Designing a minibinder against a Microcystis ATPase

The binder covers a largely nonpolar, mostly helical surface on an ATPase from Microcystis, reaching to the end of the chain shown, which may be just one domain of the protein. All structures and binding effects described here come from computation, and none is an experimental result.

Target sequence: MIDIQEIVNIADELIFSHIGEHLNDLQKTVLLGTIQGKSYLEIASEAQYTEKYIKDTAGKLWALLGSV

Starting binder, 94 residues: SMWQDRVRKRMVRDIVRDLRAEGYKVLEKTVDRYARKAMRRLRRFLRRNPGASATVIGILIFAKYPYILWKIGYANEIAAASGGATVEEVLAAQ

Folding the sequences together gives this model.
């Protein structure tokens, strides 16, 4: 079974190697939740943010990962 | 390579399907253009990092799908709000 926390850790290391900064806690939460098949609405509800804020965070996350 | 072409074609098919299901206008060739760019970037990464694990490669491929979905979806929303700009014009301006 693939450990999804390890996937998040590897993504964070890739980002750190790329830009010298780590993913923040919310970006990691979005990544983890997306891997688990959660919708942005579910992630937002659980993290106590608006869906819009999670969608905006997700867009930046995907752009950052895509830049590697 | 053959696996990279299969990844690209699946990505294009799935993204076009999902964008159209949301009611967005999208040309398959536009999605393919973004997917080809994504695959070029992956190939560049692999040349720079020949020891990259399958997990690393999988993460990079995984991330391309939601990024393209987000970028084209956002461009559709901007075009609709503008009252005159096409999705292509919005994408070209970014």
């Amino acid at each position: 079974m693939i450990d999804i926390q390890e996937i998040v850790n590897i993504a964070d290391e890739l980002i750190f190697s790329h830009i010298g900064e780590h993913l923040n806690d919310l970006q990691k939460t979005v990544l983890l939740g997306t891997i688990q098949g959660k919708s942005y609405l579910e992630i937002a509800s659980e993290a106590q943010y608006t869906e819009k804020y999670i969608k905006d965070t997700a867009g930046k996350l995907w752009a950052l990962l895509g830049s590697v | 390579s053959m696996w990279q072409d299969r990844v690209r074609k699946r990505m294009v098919r799935d993204i076009v399907r999902d964008l159209r299901a949301e009611g967005y206008k999208v040309l398959e060739k536009t999605v393919d253009r973004y997917a080809r760019k994504a695959m070029r970037r992956l190939r560049r990464f692999l040349r720079r990092n020949p020891g990259a694990s399958a997990t690393v490669i999988g993460i990079l491929i995984f991330a391309k799908y939601p990024y393209i979905l987000w970028k084209i979806g956002y461009a559709n929303e901007i075009a609709a709000a503008s009252g005159g700009a096409t999705v292509e014009e919005v994408l070209a301006a970014q």

The binder's third helix makes most of the starting contacts, lying against the target's I7, I10 and L14 and the stretch from G59 to V68. Its second helix reaches the target's S67 and V68. Every mutation is in the binder, and each variant is compared with the parent, the best design up to that point.

What does K64A do in the third helix? It is predicted to impair binding severely. The parent's K64 hydrogen bonds to the backbone of the target's G66, and with alanine the binder can no longer be placed reliably. A methyl group has neither lysine's reach nor its hydrogen bond donor, which may explain the loss.

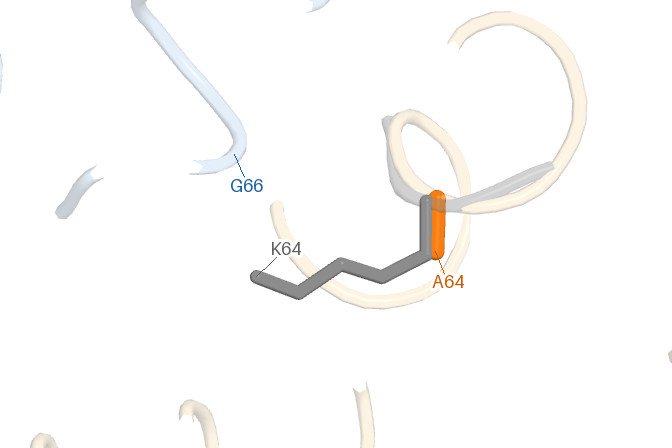
K64A near the target's G66, with the variant laid onto the parent's pose, the old side chain in gray, the new one in orange and target residues in blue. These views use one predicted model apiece and draw its polar contacts as dashes; the discussion ignores those that don't recur across predictions.

How does K37P fare in the second helix? Computed binding probably goes down. Neither lysine nor proline has a steady contact with the target here. Proline lacks the backbone NH that a helix needs, so any cost may come from disturbing the binder's own structure.

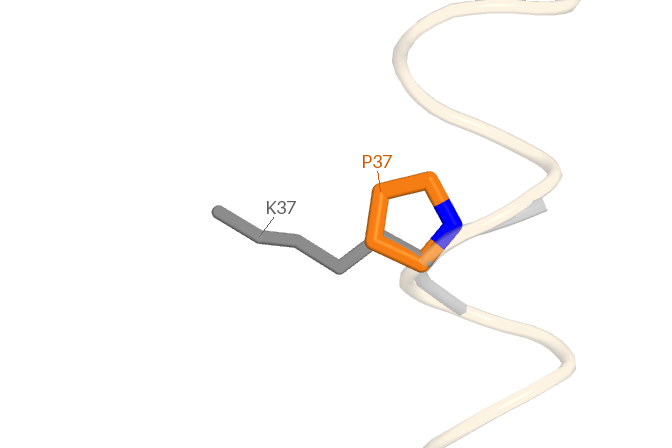
K37P, with no target residue close enough to be drawn.

What about K64D? This mutation is computed to be highly unfavorable. Lysine's hydrogen bond to the target's G66 gives way to a complex with no dependable arrangement. Aspartate is short and negatively charged, and so is likely a poor partner for a backbone carbonyl.

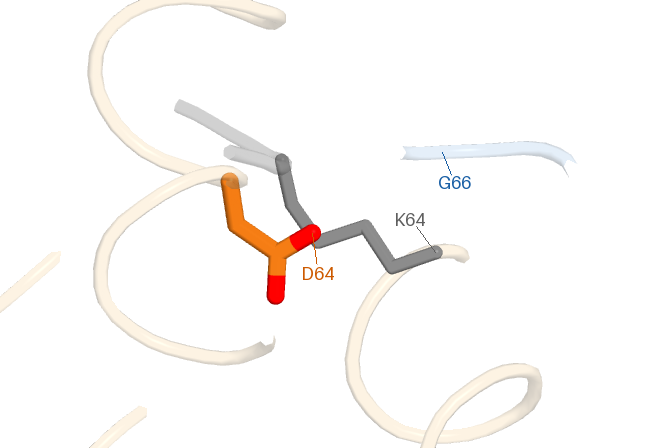
K64D beside the target's G66.

What follows from G73S, farther along the third helix? Computed binding goes up, and this variant becomes the parent. Position 73 makes no steady contact with the target before or after, so its contacts do not explain the gain. Serine is less flexible than glycine and might steady the helix.

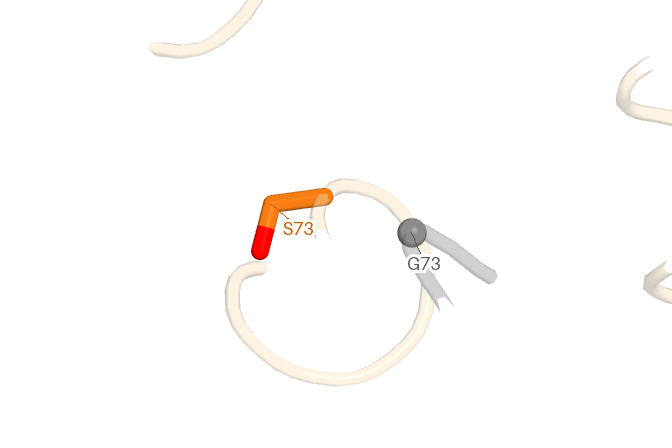
G73S, with no target residue within drawing range.

What is the effect of Y67F on the G73S parent? It is predicted to impair binding. Both rings rest against the target's W62 and A63, and the only chemical difference is tyrosine's hydroxyl. That group may help through solvation or ring positioning, although no specific contact accounts for it.

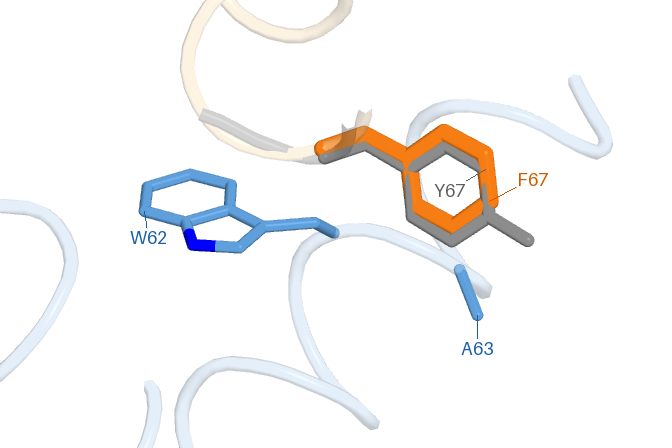
Y67F with the target's W62 and A63.

How does V56T compare with the parent? Computed binding goes down. Near the start of the third helix, threonine touches the target's L14 just as valine does. The two have similar shapes, so the likely cost is putting a hydroxyl in place of a methyl group beside a hydrophobic leucine.

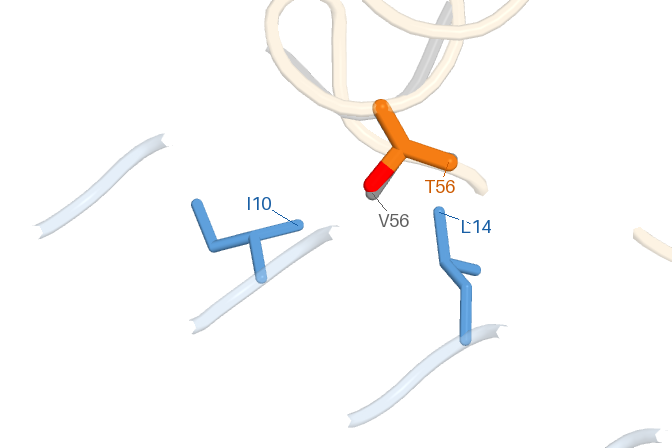
V56T with the target's I10 and L14.

What happens with K64Y? The predicted result is a large impairment of binding. Where lysine bonds to the backbone of the target's G66, tyrosine leaves the binder's position uncertain. It can donate a hydrogen bond, but its rigid, uncharged ring is probably a poor substitute for a flexible chain with a positive tip.

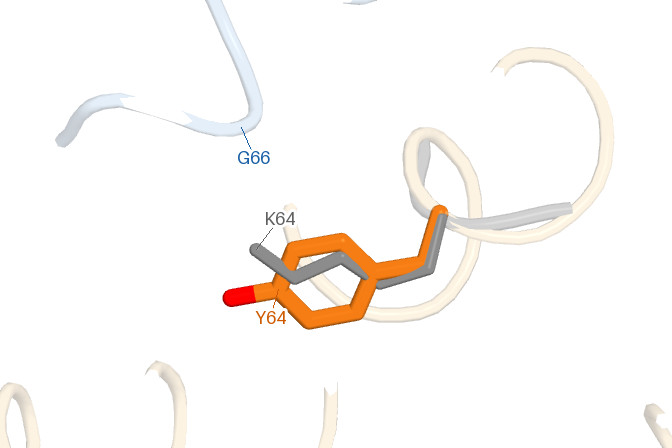
K64Y beside the target's G66.

What does G51D do in the loop before the third helix? It is computed to be unfavorable. Neither residue engages the target steadily, so the cause is not evident at the interface. Glycine allows backbone angles that are harder for other residues, and this turn may benefit from that freedom.

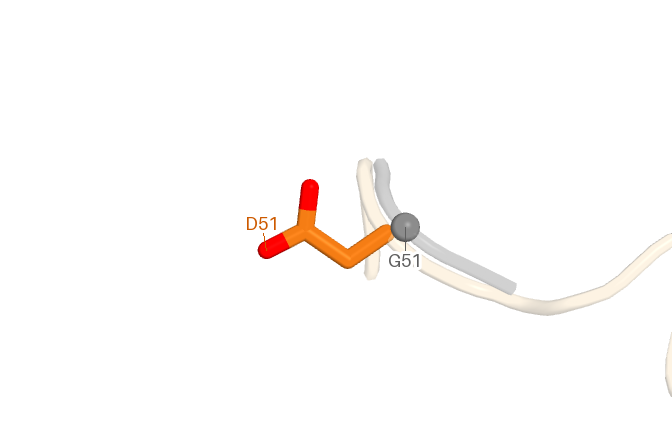
G51D, with no target residue near enough to show.

How does A63S turn out? Computed binding drops sharply. The binder's A63, in the third helix, sits against the target's L65, and serine keeps that contact. A plausible explanation is that the added hydroxyl is costly to bury in a snug, nonpolar spot. Serine also favors helices less than alanine does.

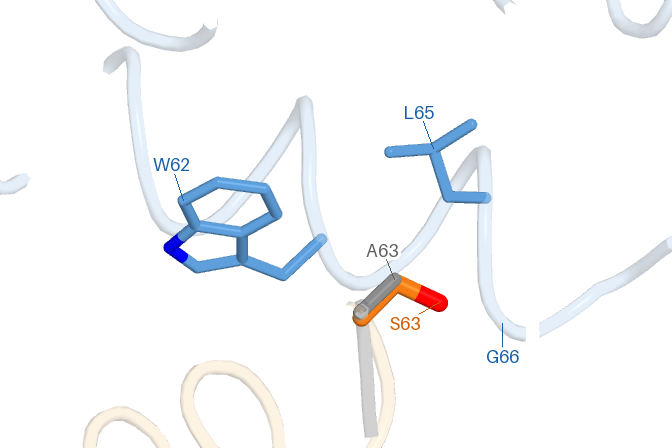
A63S among the target's W62, L65 and G66.

What comes of L60W, one helical turn earlier? It is predicted to impair binding greatly. Leucine leans against the target's V68, whereas the tryptophan variant has no trustworthy placement on the target. Both side chains are hydrophobic, which suggests that the indole is too large or awkwardly shaped for the space.

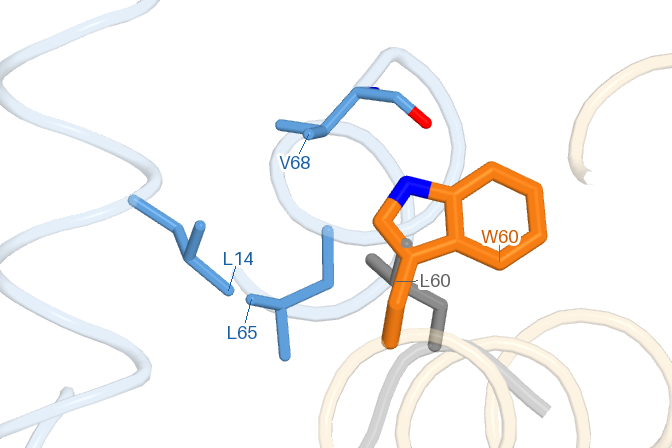
L60W with the target's L14, L65 and V68.

And K64S? This is computed to be strongly unfavorable. The hydrogen bond to the target's G66 disappears, serine finds no steady partner, and the binder sits differently on the target. Together with alanine, aspartate and tyrosine, this suggests that lysine's combination of length, flexibility and positive charge is what matters.

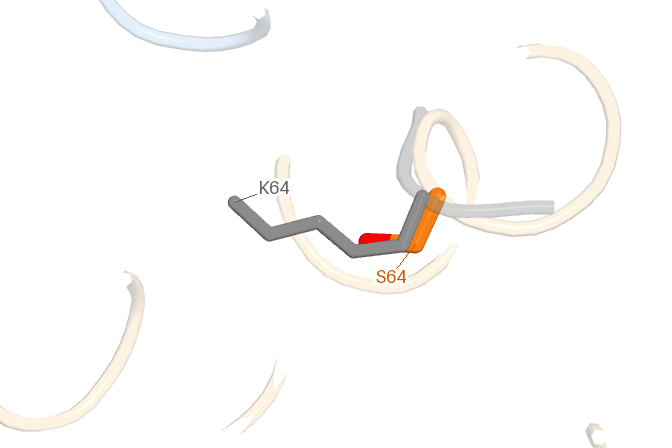
K64S, with the old binder laid onto the new pose and no target residue close enough to be drawn.

What is the result of A63P? Computed binding falls steeply. Alanine nestles against the target's L65, but with proline no reliable complex emerges. Proline probably distorts the main binding helix. It and serine both suit a helix less well than alanine, pointing to a need for a small, nonpolar helix former here.

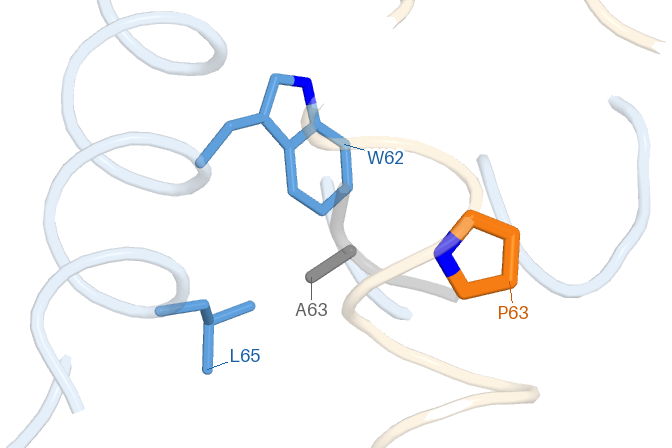
A63P near the target's W62 and L65, with the variant laid onto the parent's pose.

How does W70T affect the complex? A major impairment of binding is predicted. In this parent, W70 of the third helix lies over the target's G59 and hydrogen bonds to the backbone of its K55. Threonine does neither and only grazes the target's W62. Glycine leaves a helix surface open for a broad ring, and threonine seems too small to cover it.

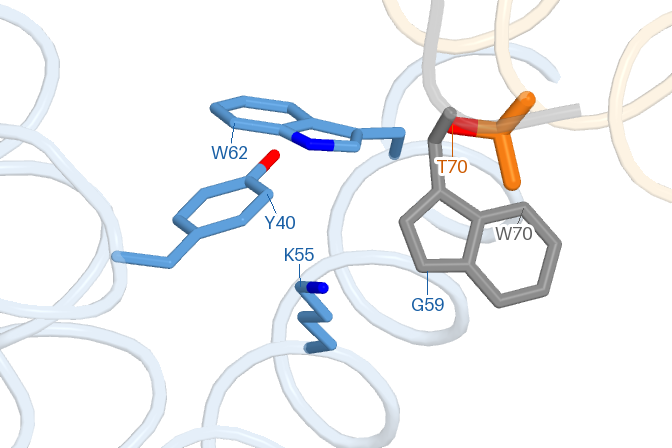
W70T with the target's Y40, K55, G59 and W62.

What about W70F at the same position? Computed binding goes down. Phenylalanine still covers the target's G59 and also meets its Y40 and W62, but it has no NH to bond with the K55 backbone. The binder's F62 also loses contact with the target's T34. The milder penalty than with threonine suggests that a ring does part of the job, while tryptophan's size and hydrogen bond add more.

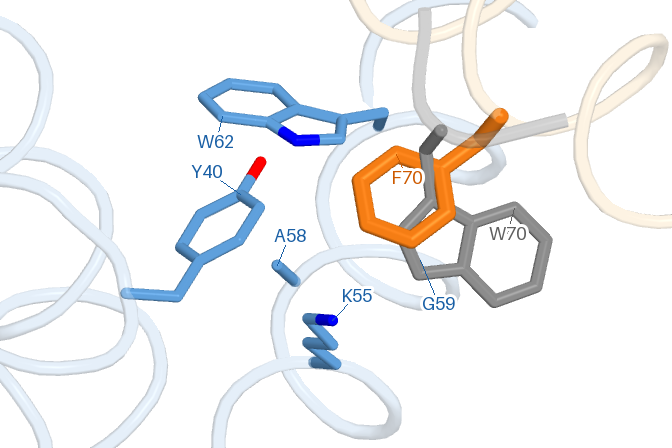
W70F with the target's Y40, K55, A58, G59 and W62.

What does F45Y do in the second helix? Computed binding is essentially unchanged, and the mutation is not kept. Tyrosine meets the target's V68 as phenylalanine does, so there appears to be room for a hydroxyl but little to gain from it.

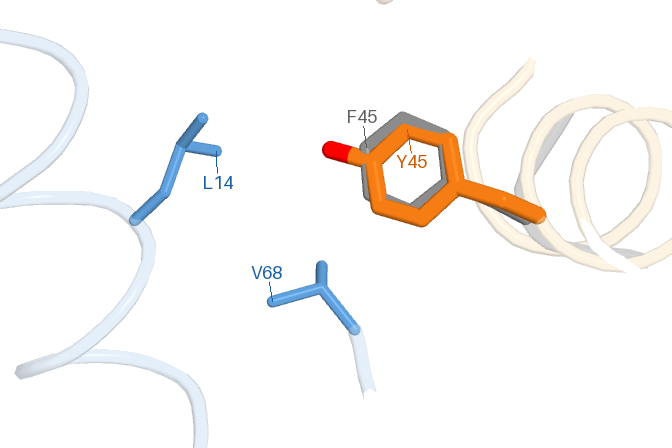
F45Y with the target's L14 and V68.

And F45W? It is computed to be very unfavorable. Tryptophan still touches the target's V68, but elsewhere the binder's F62 comes away from the target's T34. Since tyrosine is tolerated, the wider double ring may be the problem, perhaps shifting how the helices sit on the target.

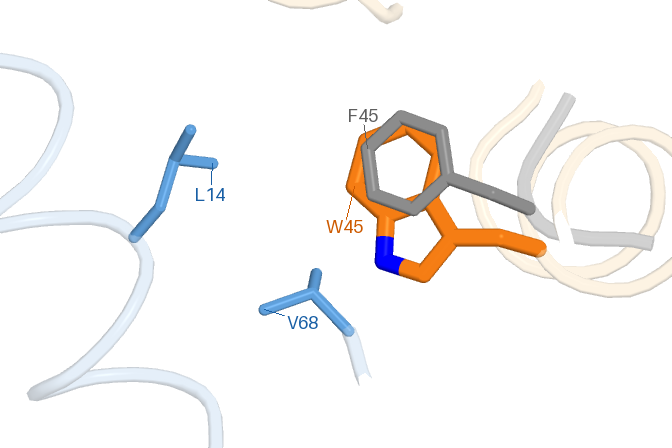
F45W with the target's L14 and V68.

What happens with P66Q in the third helix? It is predicted to improve binding greatly, and it joins G73S in the new parent. Glutamine lies against the target's W62, as proline does, but other contacts change. The binder's I59 now reaches the target's A11, and its W70 gains the target's Y40 and W62. Meanwhile, the binder's R41 loses both its backbone hydrogen bond and its packing with the target's S67, and the binder's L60 leaves the target's V68. Restoring a backbone NH may let the helix settle more closely along the target, outweighing those losses.

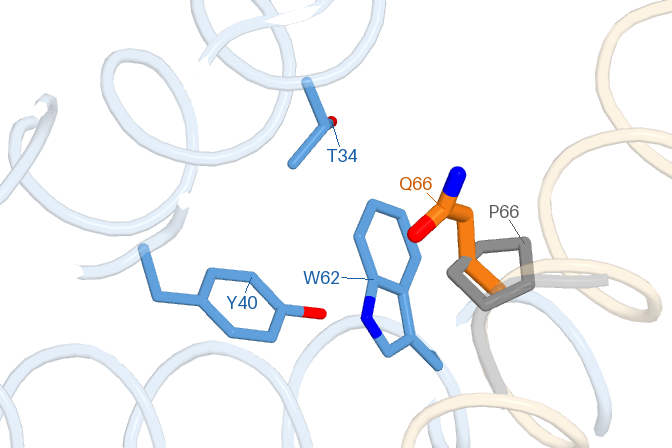
P66Q with the target's T34, Y40 and W62.

How does I15A in the first helix compare with this parent? It is predicted to leave binding about the same, and it is not carried forward. Neither isoleucine nor alanine has a steady target contact, consistent with a position that matters little to the interface.

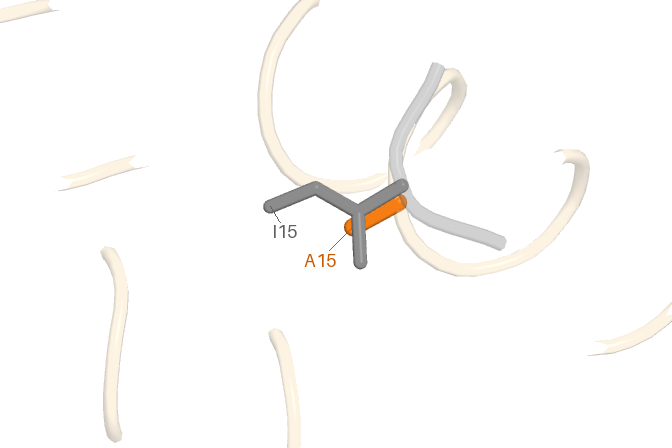
I15A, with no target residue close enough to appear.

The best design overall is G73S+P66Q. Its computed binding is far better than that of the starting binder, and its interface is predicted with confidence.

Final binder: SMWQDRVRKRMVRDIVRDLRAEGYKVLEKTVDRYARKAMRRLRRFLRRNPGASATVIGILIFAKYQYILWKISYANEIAAASGGATVEEVLAAQ

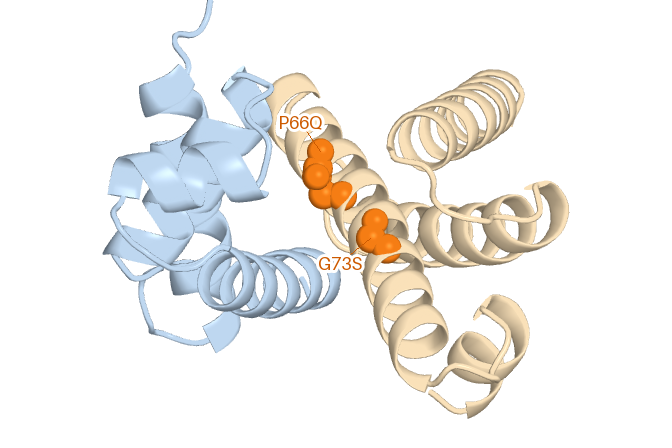
The whole final complex, with the target in pale blue, the binder in pale orange and the side chains changed by G73S+P66Q as orange spheres.

So what does this target want from a binder? The predictions favor a long helix with a hydrophobic face. In the final model, the binder's T55 meets the target's I2, V56 meets L14, and I59 meets I7, I10 and A11. The binder's F62 fits among the target's L31, T34, I35 and W62, while A63 rests against L65. Positions 56 and 63 prefer their small nonpolar side chains to hydroxyl-bearing counterparts.

Farther along, the predictions favor glutamine over proline at binder position 66 and tyrosine over phenylalanine at 67, both against the target's W62, with serine over glycine at 73. Tryptophan is preferred at 70, where it spans the target's Y40, A58, G59 and W62 and bonds to the K55 backbone. The binder's E77 forms a salt bridge with that same lysine, though no variant tests its value. At the target's V68, the binder's R48 bonds to the backbone, and position 45 supplies a single aromatic ring, either phenylalanine or tyrosine.

The predictions also favor keeping the binder's G51, L60 and K64. Every replacement tried for K64 is computed to be very costly, although its bond to the target's G66 is not among the final model's steady contacts. They argue against tryptophan at binder positions 45 and 60, a smaller side chain at 70, and proline within the helices at 63, 66 and probably 37.